Engineer: A glycine sits in a short loop between a helix and a strand, in the middle of this site on ribosomal protein bL9 from Candidatus Magasanikbacteria.

The target: MKVILLQKIPGVGDIDQVKDVADGYARNFLFPRHLAVQATQASLADLTAHKKKQTKDAERELQTAQNLAERLDGLVLELKEKASEKGQLYAAVSATKIISELKRLGYTILREQIKVPPIKEAGEYVVKIKLSHGLEATVTVIVST

The starting minibinder: DELRLQMLQDRFEGAKQNYKVVMRLLKEEGDKKGEKEFKKEFKKLEKAMKEVEKNGVTSESYKALKREFKKFKKLVRAIMRSIPKRRRRRQ

A model of the two together, with the target as the first chain:
Amino acid sequence: MKVILLQKIPGVGDIDQVKDVADGYARNFLFPRHLAVQATQASLADLTAHKKKQTKDAERELQTAQNLAERLDGLVLELKEKASEKGQLYAAVSATKIISELKRLGYTILREQIKVPPIKEAGEYVVKIKLSHGLEATVTVIVST
Amino acid sequence: DELRLQMLQDRFEGAKQNYKVVMRLLKEEGDKKGEKEFKKEFKKLEKAMKEVEKNGVTSESYKALKREFKKFKKLVRAIMRSIPKRRRRRQ
Repeated sequence: MKVILLQKIPGVGDIDQVKDVADGYARNFLFPRHLAVQATQASLADLTAHKKKQTKDAERELQTAQNLAERLDGLVLELKEKASEKGQLYAAVSATKIISELKRLGYTILREQIKVPPIKEAGEYVVKIKLSHGLEATVTVIVST
Repeated sequence: DELRLQMLQDRFEGAKQNYKVVMRLLKEEGDKKGEKEFKKEFKKLEKAMKEVEKNGVTSESYKALKREFKKFKKLVRAIMRSIPKRRRRRQ
């Protein structure tokens, strides 16, 4: 009989696969252990609908990530900081300050998404932000006095 | 749809932020030609955004707006690359 696997079964197949197995194996081993269900018109329709939903959800997630990357990439931030007579900032600009400024502009960025050494001098700095789906964005940070 | 419009509006807010910062930098440098060109390109982007907001997201209005976003982003990048070089020469 044909069955839909509910999990990976070594030597048989993977989750959501339709496999033709011996009737006794299905009835006496797979079904009692909840390892598979019989492939009926109803259960096959449910599987198809589930797969279609998964594909649509993945497409939406990618589109959302692409839109975020497009919005962030090329953004220019300006941070005014106090500096000494020698041009050293009294307080270094860290990733935390950049994250805070991005949040003020409506972007929630986690500490692990951004790597920047502490900024100790006025100047212009290119900062990369890691995004989902292997995407990234580049922001320009201007530290002025 | 409303989600696509909201995403475009959010992107436009980023463009307004960039306009504000970069325009101030151009004024500080005294680059009047740069100011005029930058303002002109921002006005084109603003017009394309208003068209989408007024008439909704269509294939044509979406493509036109995305083209203006791309042009504006390239101009911002070009200006930003020139500003550090100018400041270094003045030291």

How do they meet?

Analyst: That glycine is the target's Gly74. The binder's first helix runs from target Asn67, Glu70 and Arg71, past the loop, to Val76 and Glu78 on the strand. Its third helix reaches target Glu70, Asp73 and Ile142. All structures and outcomes here are model predictions, untested by experiment.

Engineer: Start with V21I, in the first helix. Would you expect a stronger or weaker binder?

Analyst: Stronger, by prediction. Binder Val21 rests against target Val76, and isoleucine keeps that contact, its extra carbon perhaps improving the nonpolar fit. The pose also shifts, bringing binder Lys73 against target Gly74 and binder Arg88 against target Gly87. This becomes the parent sequence.

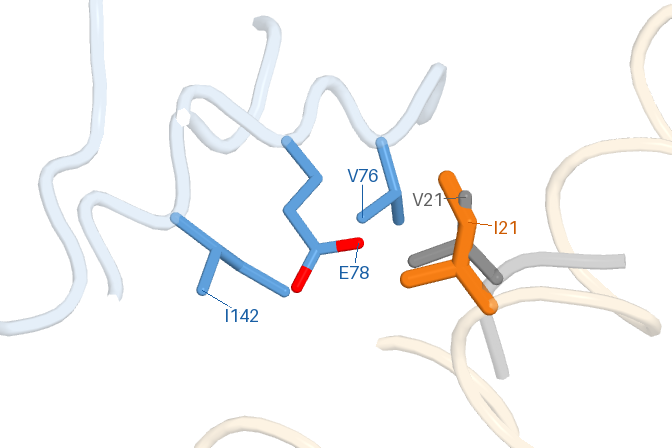
V21I near target Val76, Glu78 and Ile142, with the old side chain gray, the new one orange and target residues blue. Only one of the repeated predictions is pictured each time, with dashes for its possible hydrogen bonds; the text counts only contacts that most of the models share.

Engineer: Does I21W with R24H retain less predicted affinity than the parent sequence?

Analyst: Yes, far less, with no reliable placement on the target. Tryptophan may be too bulky against target Val76, and histidine is poorly suited to replace binder Arg24's salt bridge to target Glu78. Either could be responsible, and both are dropped.

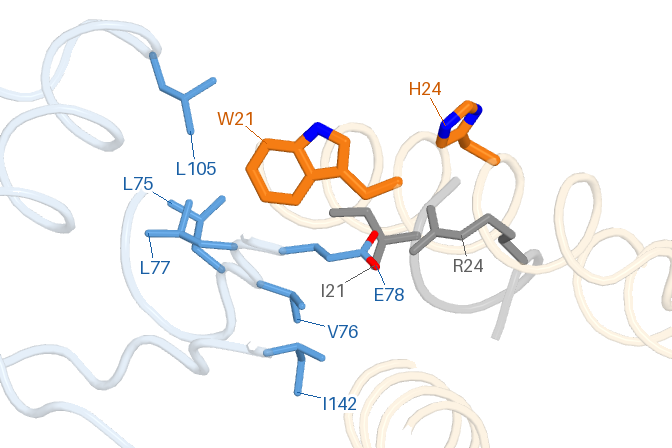
I21W and R24H near target Val76 and Glu78.

Engineer: Does K66R with Q91M leave binding unchanged?

Analyst: Yes, essentially, in the model. Arginine preserves binder Lys66's positive charge and salt bridge to target Glu70. At the binder's tip, Gln91 only grazes target Glu85, whereas methionine lies against target Val116, Pro117, Tyr125 and Val126 in a shifted pose. That brings no net gain, so the parent sequence stays.

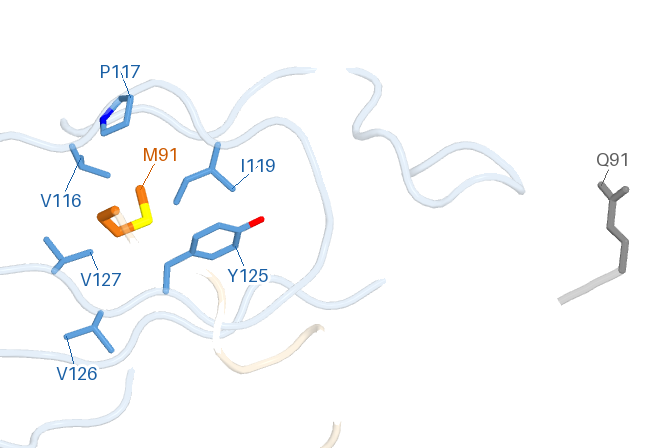
Q91M near target Val116, Pro117, Tyr125 and Val126, with the old binder laid onto the new pose.

Engineer: Would G30K, in a binder loop, make binding stronger or weaker?

Analyst: Neither, the prediction is comparable. Neither glycine nor lysine keeps steady contact with the target here, which probably explains the indifference. The mutation is left out.

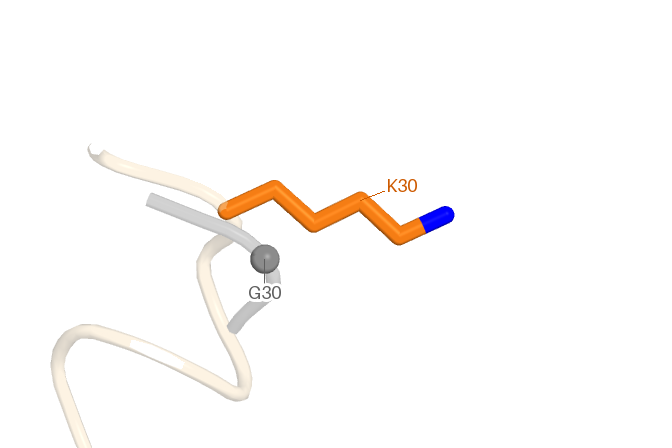
G30K, with no target residue close enough to draw.

Engineer: Does R88H, late in the third helix, retain less affinity?

Analyst: No, about the same is predicted. Binder Arg88 lies against target Glu85 and Gly87. With histidine the pose shifts, and it meets target Gly123 and Tyr125 while its backbone hydrogen-bonds to that of Glu124. It trades partners without benefit and is not kept.

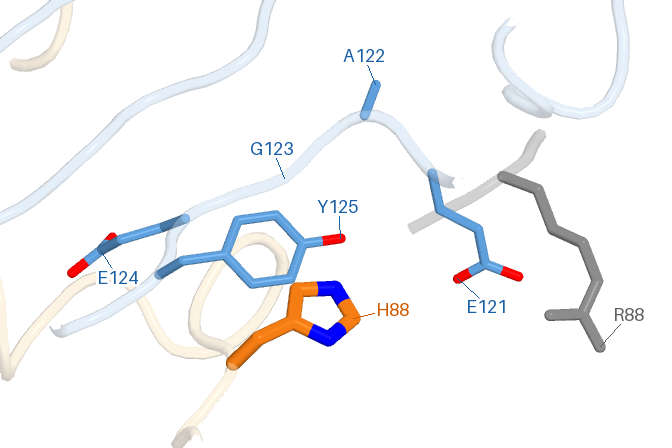
R88H near target Gly123, Glu124 and Tyr125, with the old binder laid onto the new pose.

Engineer: And does R88V leave binding unchanged?

Analyst: Yes, roughly, as modelled. The short valine gives up arginine's contacts and only brushes target Ala122 and Glu124, suggesting those contacts contribute little. Arg88 stays.

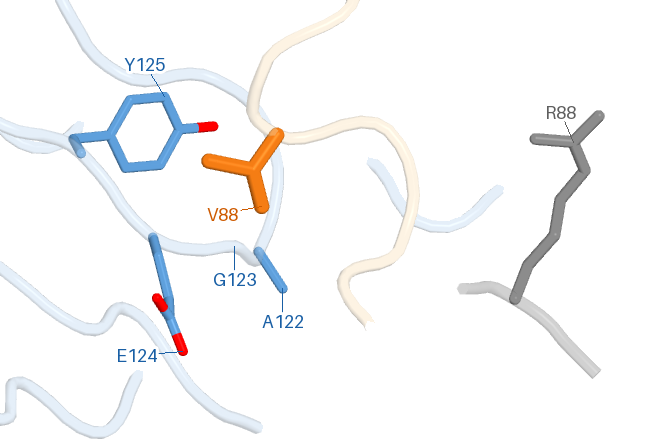
R88V near target Ala122 and Glu124, with the old binder laid onto the new pose.

Engineer: Would you call M7F, early in the first helix, stronger or weaker?

Analyst: Stronger, in the prediction. Binder Met7 touches only target Asn67, while phenylalanine also covers Glu70 and Arg71. Charged side chains have hydrocarbon stems, and a flat ring can plausibly settle across them. Phe7 joins the parent sequence.

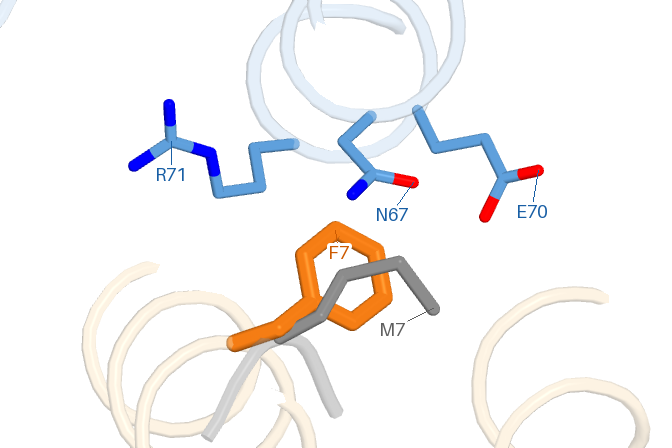
M7F near target Asn67, Glu70 and Arg71.

Engineer: Does K73L, in the third helix, retain less affinity than this parent sequence?

Analyst: Yes, far less is expected, and the model finds no convincing complex. Binder Lys73 lies against target Asp73 and Gly74 and forms a salt bridge with the aspartate. Leucine offers neither charge nor hydrogen-bond donors, which this polar loop seems to need. The lysine stays.

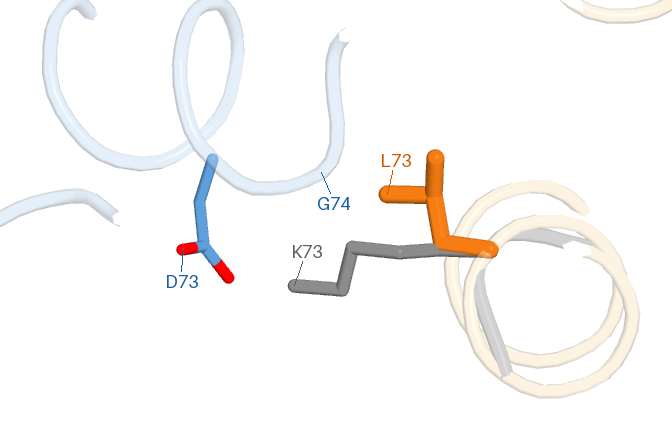
K73L near target Asp73 and Gly74, with the variant laid onto the earlier design's pose.

Engineer: Does F7W with N18K leave binding unchanged?

Analyst: No, predicted binding falls sharply and the docking becomes uncertain. Binder Asn18 nestles against target Leu75 and Val76, hydrogen-bonding to the backbone of Gly74 and Val76. Its amide can both donate and accept, while lysine is longer and only donates. Tryptophan might also overfill Phe7's spot on the target helix, so the cause is unresolved. Neither is kept.

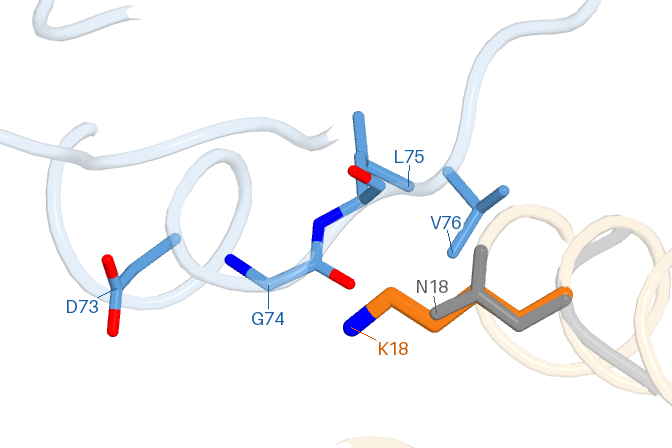
N18K near target Gly74, Leu75 and Val76, with the variant laid onto the earlier design's pose.

Engineer: Would the charge reversal R88D be stronger or weaker?

Analyst: Neither, it is computed to be comparable. In the current parent sequence, binder Arg88 forms a salt bridge with target Glu124, while aspartate has no lasting contact. That bridge appears dispensable, but nothing is gained and the mutation is dropped.

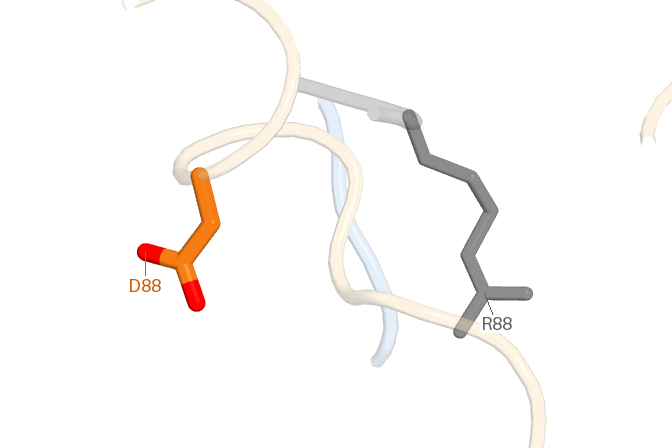
R88D, with the old binder laid onto the new pose and no target residue close enough to draw.

Engineer: Does N18F with K66A retain less affinity?

Analyst: Yes, far less by prediction, with no trustworthy binding position. Phenylalanine cannot make Asn18's hydrogen bonds to the target backbone, and alanine cannot make Lys66's salt bridge to target Glu70. Both rounds replacing Asn18 fare badly, which suggests it matters, though neither isolates it. The parent sequence stands.

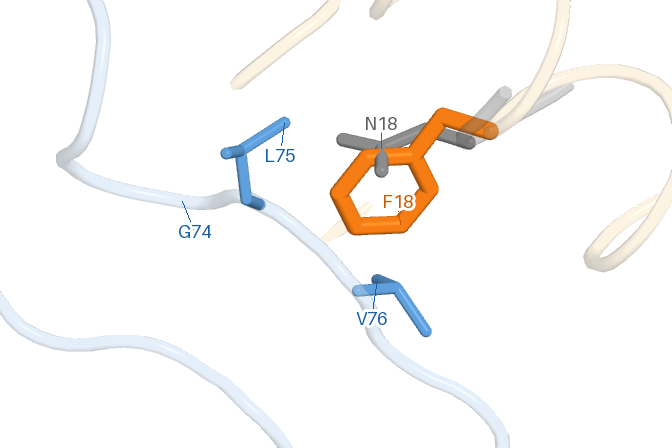
N18F near target Gly74, Leu75 and Val76, with the variant laid onto the earlier design's pose.

Engineer: Does F7T with Q17I leave binding unchanged?

Analyst: No, modelled binding drops steeply, leaving no dependable arrangement. Threonine is probably too small to cover the target helix as Phe7 does. Binder Gln17 touches target Leu105 and hydrogen-bonds to the backbone of Val76, a bond isoleucine's side chain cannot make. Either loss could matter, and both mutations are discarded.

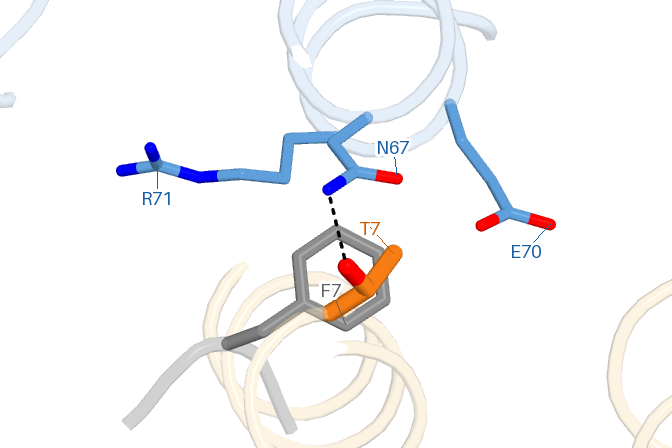
F7T near target Asn67, Glu70 and Arg71.

Engineer: Would R88L give a stronger or weaker binder?

Analyst: Neither, by prediction. Leucine swaps the salt bridge to target Glu124 for simple contact with Gly123 and Glu124, and is not adopted. Basic, acidic and nonpolar residues all fare alike here, so this position seems peripheral.

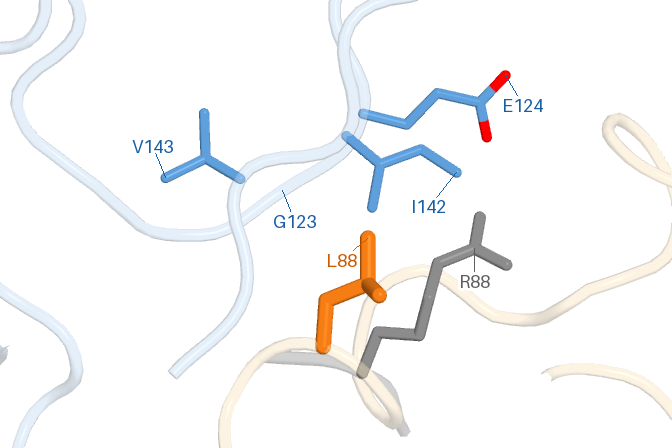
R88L near target Gly123 and Glu124.

Engineer: Does I21H retain less affinity?

Analyst: Yes, less is predicted. Histidine keeps isoleucine's contact with target Val76 and also touches and hydrogen-bonds to Glu78, while binder Leu25 reaches target Ile142. Those added contacts don't explain the decline. Perhaps a polar ring suits the valine's surface less well than a branched hydrocarbon. Ile21 stays.

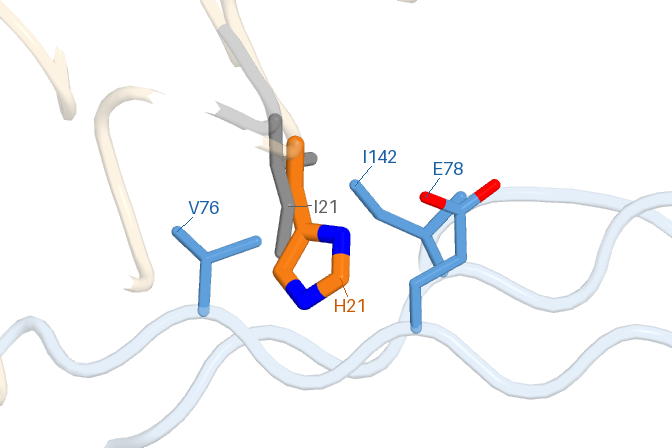
I21H near target Val76, Glu78 and Ile142.

Engineer: Does R11L with Q17H, both in the first helix, leave binding unchanged?

Analyst: No, predicted binding goes up. Binder Arg11 forms a salt bridge with target Glu70 but also lies against the like-charged Arg71. Leucine gives up the bridge and rests on both, possibly easing repulsion. His17 keeps glutamine's hydrogen bond to the target's Val76 backbone and its contact with Leu105. Meanwhile binder Lys73 trades its salt bridge and Gly74 contact for hydrogen bonds to the backbone of target Glu70 and Asp73. The credit cannot be divided, and both mutations enter the parent sequence.

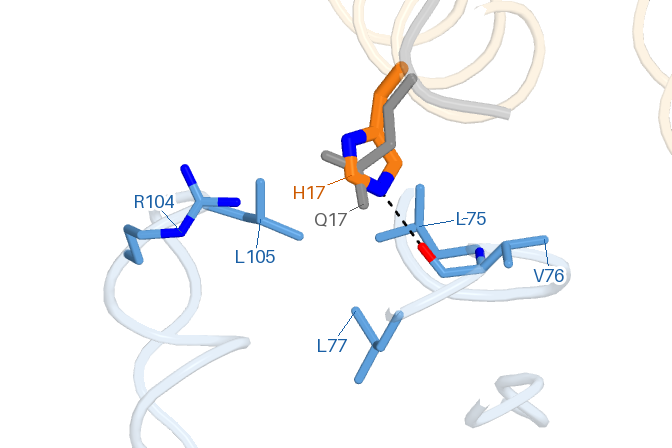
Q17H near target Val76 and Leu105.

Engineer: Would G14Q with S61T be stronger or weaker?

Analyst: Neither, the prediction is similar. Binder Gly14 scarcely reaches target Leu75, while glutamine lies against it and hydrogen-bonds to the backbone of target Arg71 and Asp73. However, binder Asn18 loses its own Leu75 contact, which may offset that. Position 61, in the third helix, makes no sustained target contact as serine or threonine. Neither mutation is carried forward.

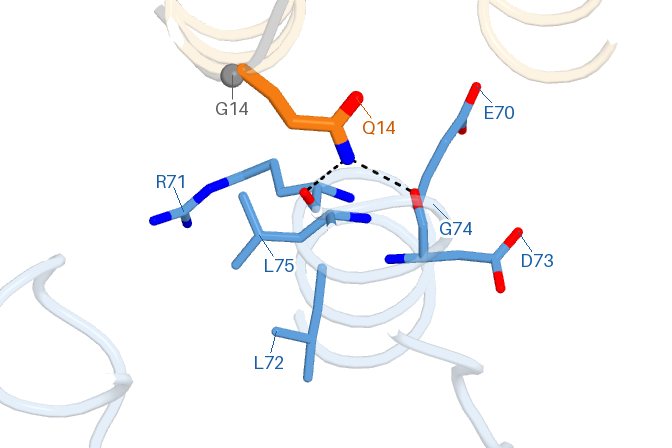
G14Q near target Arg71, Asp73 and Leu75.

Engineer: Which design is best overall?

Analyst: The one carrying M7F, R11L, Q17H and V21I. It is predicted to bind far better than the start, with a confidently modelled interface.

Its sequence: DELRLQFLQDLFEGAKHNYKIVMRLLKEEGDKKGEKEFKKEFKKLEKAMKEVEKNGVTSESYKALKREFKKFKKLVRAIMRSIPKRRRRRQ

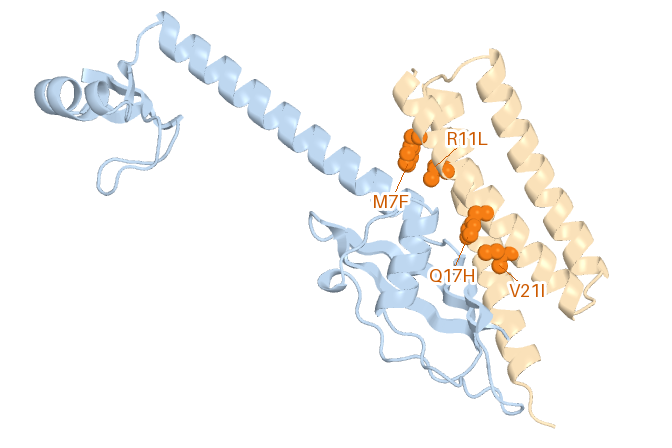
The whole final complex, with the target pale blue, the binder pale orange and side chains that differ from the start as orange spheres.

Engineer: So what does this target want from a binder?

Analyst: The predictions favor nonpolar cover on both sides of a polar center. On the binder's first helix, that means phenylalanine at 7 and leucine at 11 over target Glu70 and Arg71, and isoleucine at 21 against target Val76. Between them, His17 and Asn18 hydrogen-bond to the target backbone, while the third helix's Lys73 offers a donor beside the loop. Binder Asp10, Arg24 and Lys66 pair with target Arg71, Glu78 and Glu70, and binder Met80 rests on target Ile142. The support for positions 11, 17, 18, 24 and 66 comes only from paired mutations.

The predictions disfavor leucine at binder position 73 and histidine at 21. Less certainly, they warn against tryptophan at 7 or 21, threonine at 7, and losing the hydrogen bonds at 17 and 18. Changes at 30 and 88 make little difference, and extra contacts alone do not reliably improve predicted binding.